# Minibinder variants against holo-[acyl-carrier-protein] synthase

The binder covers a sheet of holo-[acyl-carrier-protein] synthase from Actinomycetota, where hydrophobic side chains lie among polar and charged ones, and reaches onto neighbouring helices. All structures and binding effects described here are model predictions, not experimental findings.

Target sequence: MSAIGLDLLEIDRLERALERRPRLAQRLFTDAERAYAASKARPAQHLAARFCAKEAVAKALRLQAWSWQDIEVVGGPDGARVVLRGGLAGLGADVDVSLTHSRGMAGAVALVR

Starting 92-residue minibinder, the first working design: GISGEIRGVLDYESDDGIVVRAVAYTKNRYGRPAVLTTLYLPDGLVITSPDADQFALFDDPDEPIPEPTEEDLREFAEVAARAVSKILAKVQ

Here is the predicted structure of the unmutated complex.
């Protein structure tokens, strides 16, 4: 049986939080994720979508405690995929994600097969 | 489930049949507005996406958050439906 998770986030909420809390991005995202977003015209959009993907994955896997660094989103839009690291590396889960956005909103869905 | 005062509801259906209900609510009469998004998939699966953990991470408890507008709720619903459509197409 498949499990599915969803998360949504207003892009400006993340952007304002990152401006207010300079170390938050390092807490929530890997170096590679931050580098990917920094290469884009609107970095906050891409970070928001990645945050949603991590939350969606955690919901789909029913994780109770996990580190933001242990769910890494690699690549972008239709080629985006998830790598489970650290304490999650041993799960052996097959997880697919989709990331999307509008002007003001980011979202992601995760599917565990 | 919802624990608080409902401030707005928007129902949305995508062209490919994904049904979404977005509900703006306040967790308690003194709390911050939040949006609960529920997806109703064609196979009967229901997914709910509360944003409670986002308040702890992103919001300043002393800063007012504006009420979500109907356009905000529609945008939540459209993004949710599109993300579901993309994942379903990906796993076909």
């Amino acid at each position: 049986m498949s499990a599915i998770g969803l998360d949504l986030l207003e892009i400006d909420r993340l952007e304002r939080a990152l401006e207010r809390r300079p170390r938050l991005a390092q807490r929530l995202f890997t170096d590679a994720e931050r580098a990917y977003a920094a290469s884009k015209a609107r970095p906050a959009q891409h970070l928001a979508a990645r945050f949603c993907a991590k939350e969606a994955v955690a919901k789909a896997l029913r994780l109770q405690a996990w580190s933001w660094q242990d769910i890494e989103v690699v690549g972008g839009p239709d080629g985006a995929r998830v790598v489970l690291r650290g304490g999650l590396a041993g799960l052996g889960a097959d997880v697919d994600v989709s990331l999307t956005h509008s002007r003001g909103m980011a979202g992601a869905v995760a599917l565990v097969r | 489930g919802i624990s608080g005062e409902i401030r707005g509801v928007l129902d949305y259906e995508s062209d490919d049949g994904i049904v979404v209900r977005a509900v703006a609510y306040t967790k308690n009469r003194y709390g911050r507005p939040a949006v609960l998004t529920t997806l109703y998939l064609p196979d009967g699966l229901v997914i709910t996406s509360p944003d409670a953990d986002q308040f702890a991470l992103f919001d300043d408890p002393d800063e007012p958050i504006p009420e979500p507008t109907e356009e905000d709720l529609r945008e939540f619903a459209e993004v949710a439906a599109r993300a579901v459509s993309k994942i379903l197409a990906k796993v076909q």

## 1. D59L/E75N/A83L

Given D59L/E75N/A83L, the model expects diminished binding. L59 gives up a salt bridge with target R13, and the shorter N75 loses hydrogen bonds to target S102, G104 and M105. L83 spreads across more of the sheet, and the binder shifts. Lost polar contacts may explain the decline, though no substitution is isolated. The start is retained.

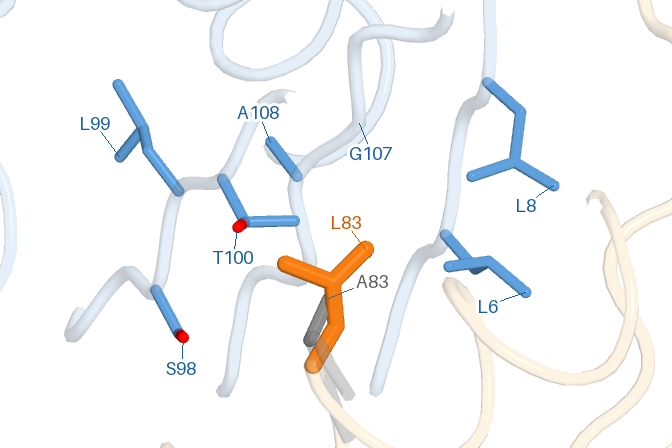
A83L, with the old side chain gray, the new one orange, and target residues including S98, T100 and A108 blue. Dashes in these pictures mark polar contacts in a single prediction; the description keeps to bonds found in a majority of the models.

## 2. I47A/V84A

For I47A/V84A, the computed verdict is beneficial. In binder strand 4, I47 rests against target I4, whereas A47 also meets G5 and L6, suggesting that a small side chain lets the strands sit closer. Binder position 84 only grazes the target in either form. Both substitutions enter the working design.

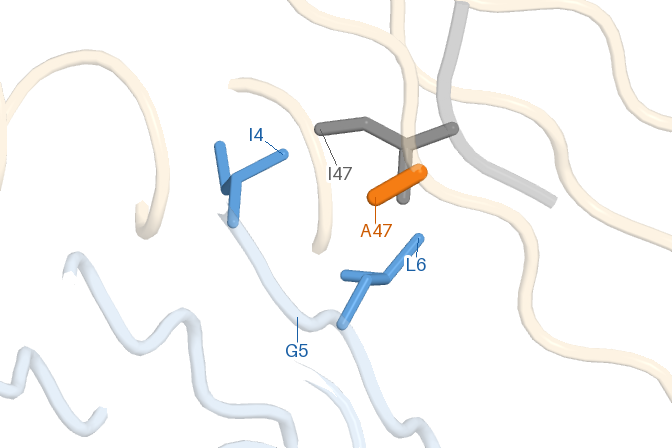
I47A beside target I4, G5 and L6.

## 3. Q54R/I87K/V91Q

Consider Q54R/I87K/V91Q: predicted affinity falls far below that of the working design. R54 and K87 form salt bridges with target D7 and D96, respectively. However, K87 loses target L111, and Q91 keeps only that contact. Polar groups at the end of binder helix 2 probably suit the hydrophobic patch at target V109 and L111 poorly, although R54 may share the blame. None is kept.

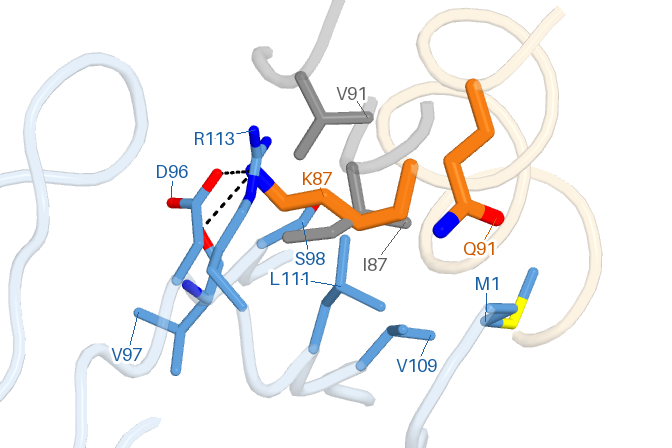
I87K/V91Q near target D96, V109, L111 and R113.

## 4. S49H/F58L

In the S49H/F58L variant, modelled recognition of the target is about equal to that of the working design. H49 adds hydrogen bonds to target D7 and K59. In binder helix 1, the smaller L58 holds target L9, A17 and F51 but loses L14, L24 and L28. Gain and loss may cancel, and neither substitution is adopted.

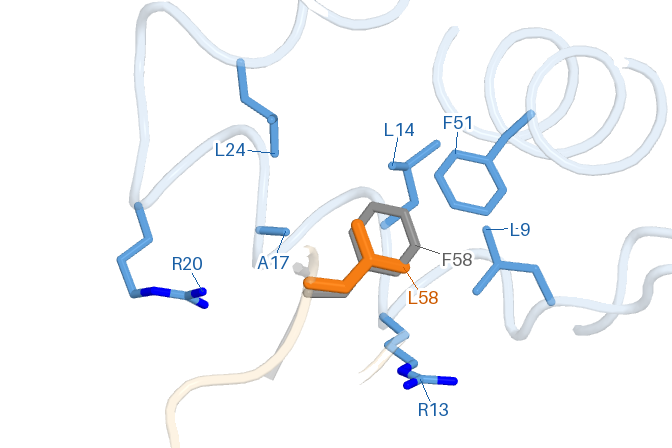
F58L among target L9, L14, A17, L24 and F51.

## 5. D59E/I65Q/A83L

Against the working design, D59E/I65Q/A83L roughly ties on predicted affinity and is set aside. E59 trades the salt bridge with target R13 for a backbone hydrogen bond to R20, while binder position 65 has no lasting target contact. L83 adds packing against target L99, T100 and G107, so leucine here seems tolerable and is unlikely to explain design 1 alone.

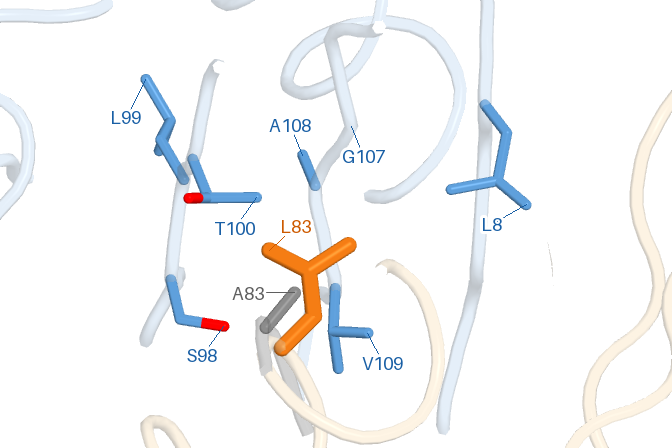
A83L against target L99, T100, G107 and A108.

## 6. I65P/F76R

Given I65P/F76R, the model expects improved binding. R76, in binder helix 2, keeps phenylalanine's contacts with target L8 and M105 and adds a salt bridge with E10. P65 makes no steady target contact but might stiffen its loop. Their contributions cannot be separated, and both are carried forward.

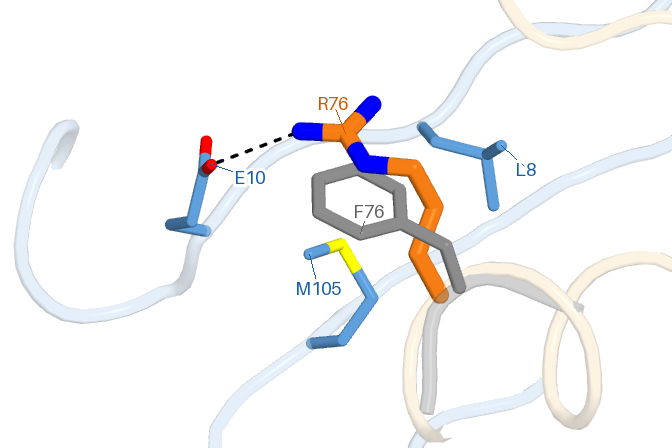
F76R beside target L8, E10 and M105.

## 7. P50D/D51T/R76F

The predicted effect of P50D/D51T/R76F is beneficial. Binder D51 pairs with target R13 but also lies near the negative E10. Neutral T51 holds target R13 through a backbone hydrogen bond, plausibly relieving that repulsion. The restored F76 packs against target E10 in place of the salt bridge, and D50 has no persistent target partner. This becomes the working design.

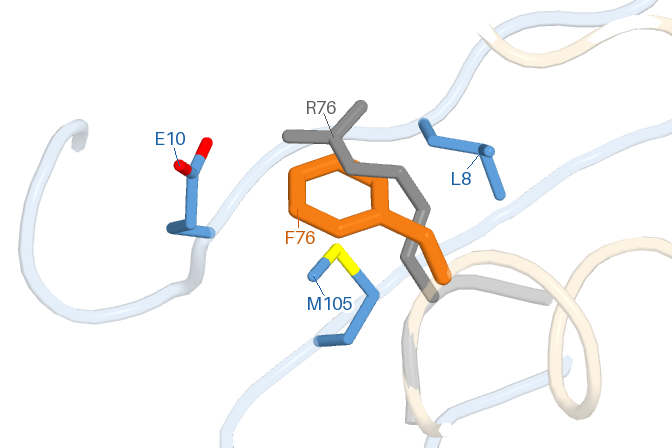
R76F beside target L8, E10 and M105.

## 8. F76Y/V79N/K86L

Consider F76Y/V79N/K86L: computed affinity is essentially unchanged. Y76 adds a hydrogen bond to target E10, and N79 exchanges packing against target L8 for hydrogen bonds to S102. L86 cannot make lysine's bonds to target D78 and the L99 backbone. The new polar contacts may offset these losses, and the working design stands.

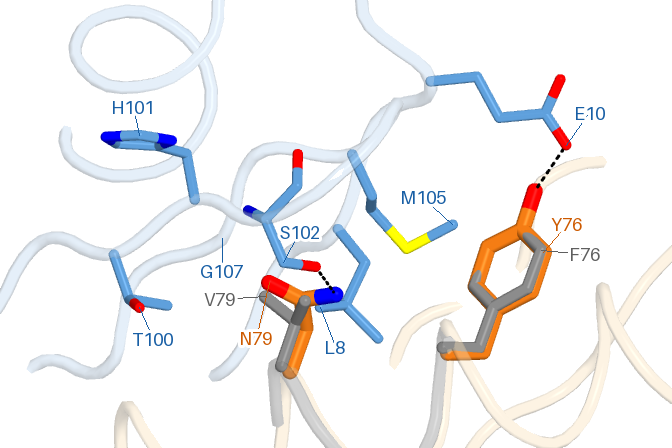
V79N and F76Y near target L8, E10, S102 and M105.

## 9. L45N/Q54G

In the L45N/Q54G variant, predicted recognition roughly matches that of the working design. N45 keeps target I4 but loses S2. With no side chain, G54 gives up hydrogen bonds to target D7 and L8, reaching R13 through its backbone. The contacts do not explain why this costs so little. Neither substitution is kept.

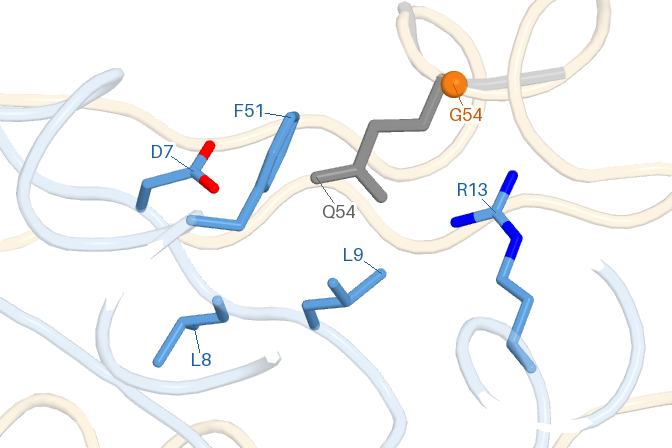
Q54G near target D7, L8 and R13.

## 10. E13S/T48Y/S49A

Against the working design, E13S/T48Y/S49A comes out about level on modelled affinity and is not adopted. Binder position 13 has no stable target contact, and Y48 keeps threonine's backbone hydrogen bond to target K59. A49 loses serine's hydrogen bonds to target D7 and L8 but still rests against L6 and D7, suggesting that the hydroxyl is dispensable.

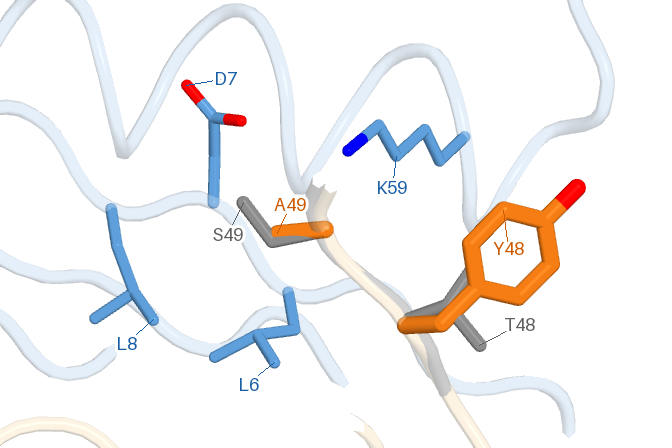
S49A and T48Y alongside target L6, D7, L8 and K59.

## 11. T48V/F55I/F76R

Given T48V/F55I/F76R, the model expects largely unaltered binding. V48 preserves the backbone bond to target K59, and binder position 55 only brushes target R13 before and after. R76 regains the salt bridge with target E10, perhaps worth no more than the aromatic packing it replaces. The working design stays.

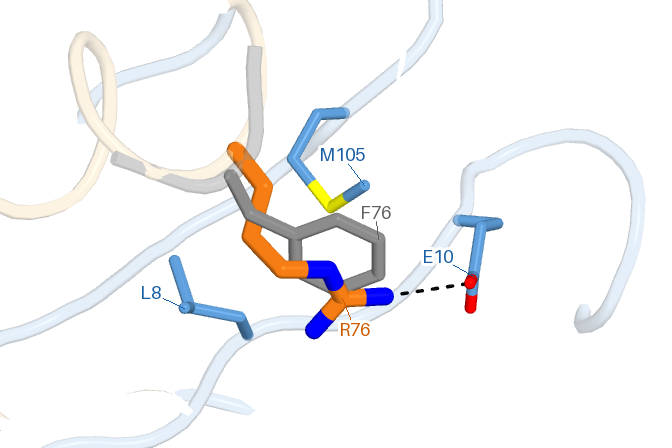
F76R with target L8, E10 and M105.

## 12. F76R/K86S

For F76R/K86S, the computed verdict is inconsequential, and neither is retained. R76 again pairs with target E10. The short S86 loses target D78 and the L99 backbone and hydrogen-bonds to S98 instead. Together with design 8, this suggests that lysine's salt bridge is not essential.

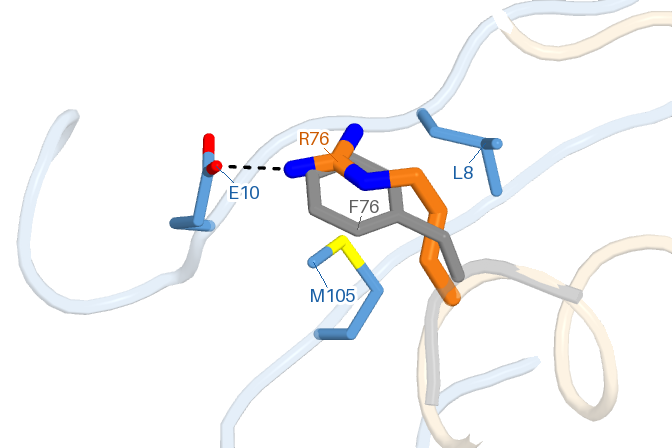
F76R facing target L8, E10 and M105.

## 13. E75Q/R82V/K86N

Consider E75Q/R82V/K86N: predicted affinity is neither clearly raised nor lowered. Binder helix 2 sheds hydrogen bonds along target L99 to M105 and the salt bridge with D78, though Q75 still contacts target M105 and V82 target T100. A new salt bridge between binder E71 and target R103 may compensate, or the lost bonds may add little in competition with water. The working design is unchanged.

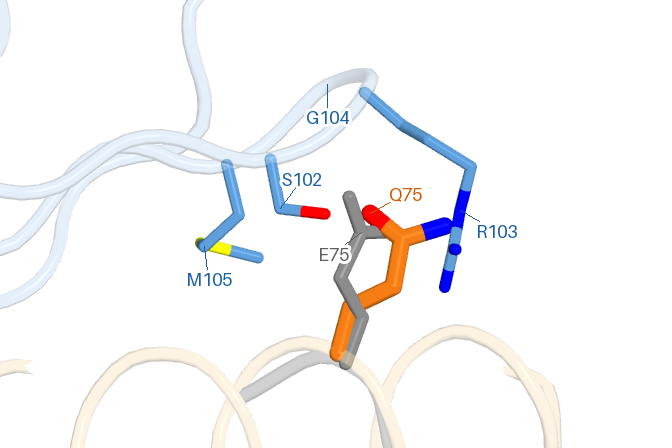
E75Q near target S102, R103, G104 and M105.

## 14. T48V/F76R

In the T48V/F76R variant, expected recognition is on a par with the working design, which remains in place. The bond to target K59 survives, presumably because it uses the binder's backbone, and R76 swaps packing against target E10 for a salt bridge. Comparison with design 11 suggests that F55I has little effect there.

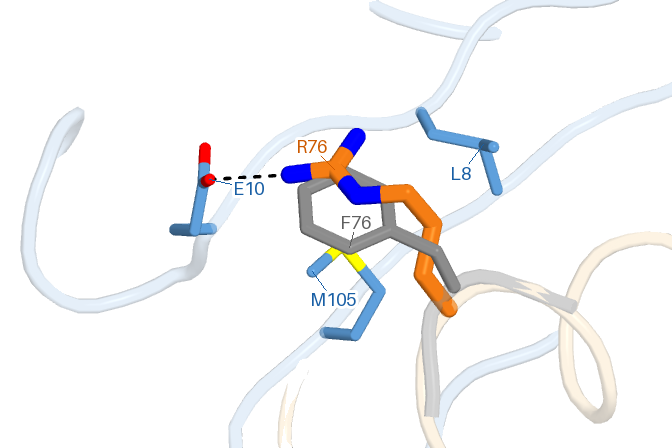
F76R next to target L8, E10 and M105.

## 15. T37V/A47V/F76R

Against the working design, T37V/A47V/F76R loses on predicted affinity and is dropped. Both valines keep their predecessors' partners, while R76 pairs with target E10 but leaves L8. Binder T48 also loses its bond to target K59. Since F76R is tolerated elsewhere, bulk at binder position 47 may be pushing the strands apart, consistent with design 2, but T37V cannot be excluded.

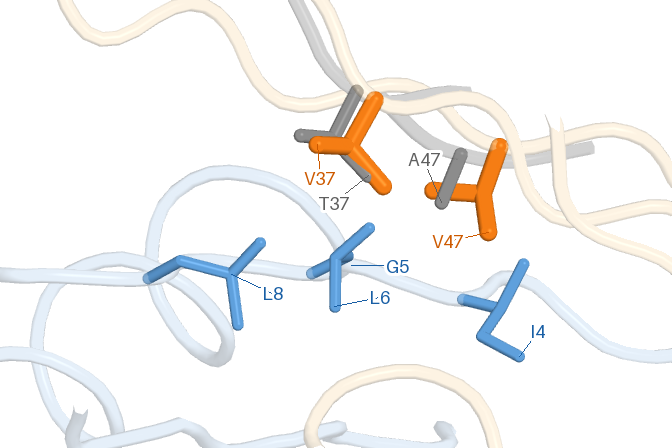
A47V and T37V against target I4, G5, L6 and L8.

## 16. V79R/K86R

Given V79R/K86R, the model expects much the same binding. R79 keeps valine's partners and extends to target T100, H101, A106 and G107, while R86 preserves the bonds to target D78 and L99. Binder E75 loses some contact with target S102 and G104, possibly cancelling any gain. Neither substitution is carried forward.

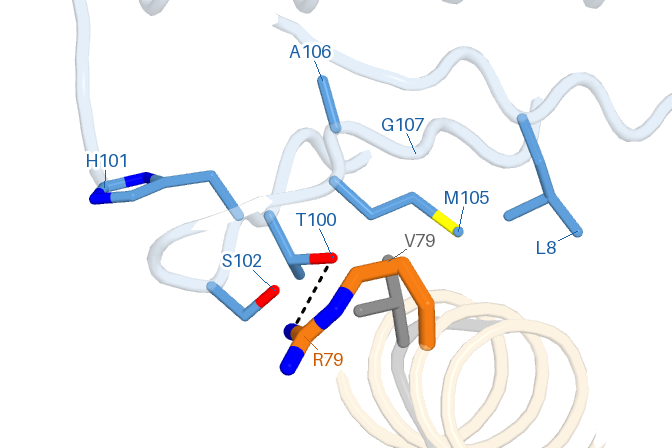
V79R among target L8, T100, H101, S102 and M105.

## The best design and what the target favors

Design 7 is the best overall, with far better predicted binding than the start. It carries I47A/P50D/D51T/I65P/V84A.

Final sequence: GISGEIRGVLDYESDDGIVVRAVAYTKNRYGRPAVLTTLYLPDGLVATSDTADQFALFDDPDEPPPEPTEEDLREFAEVAARAASKILAKVQ

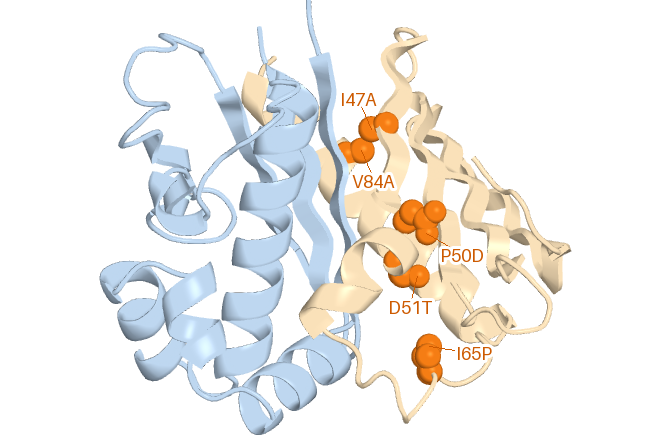
The final complex, with the target pale blue, the binder pale orange and side chains that differ from the start as orange spheres.

The predictions favor hydrophobic cover of the target sheet. Binder L39, L41 and A47 lie over target I4 to L6, binder F76, V79 and A80 surround target L8, and binder I87 and V91 meet target L111. Binder L57 and F58 supply large nonpolar side chains to the target helices.

As inferences from grouped substitutions, the predictions favor a small residue at binder position 47, a neutral one at 51 and hydrophobic ones at 87 and 91. Position 76 accepts an aromatic residue or arginine, and 48, 49, 79 and 86 tolerate varied chemistry. They argue against bulk at 47, polar replacements at 87 and 91, and losing the polar contacts of 59 and 75 together. An extra salt bridge or hydrogen bond does not reliably improve predicted binding.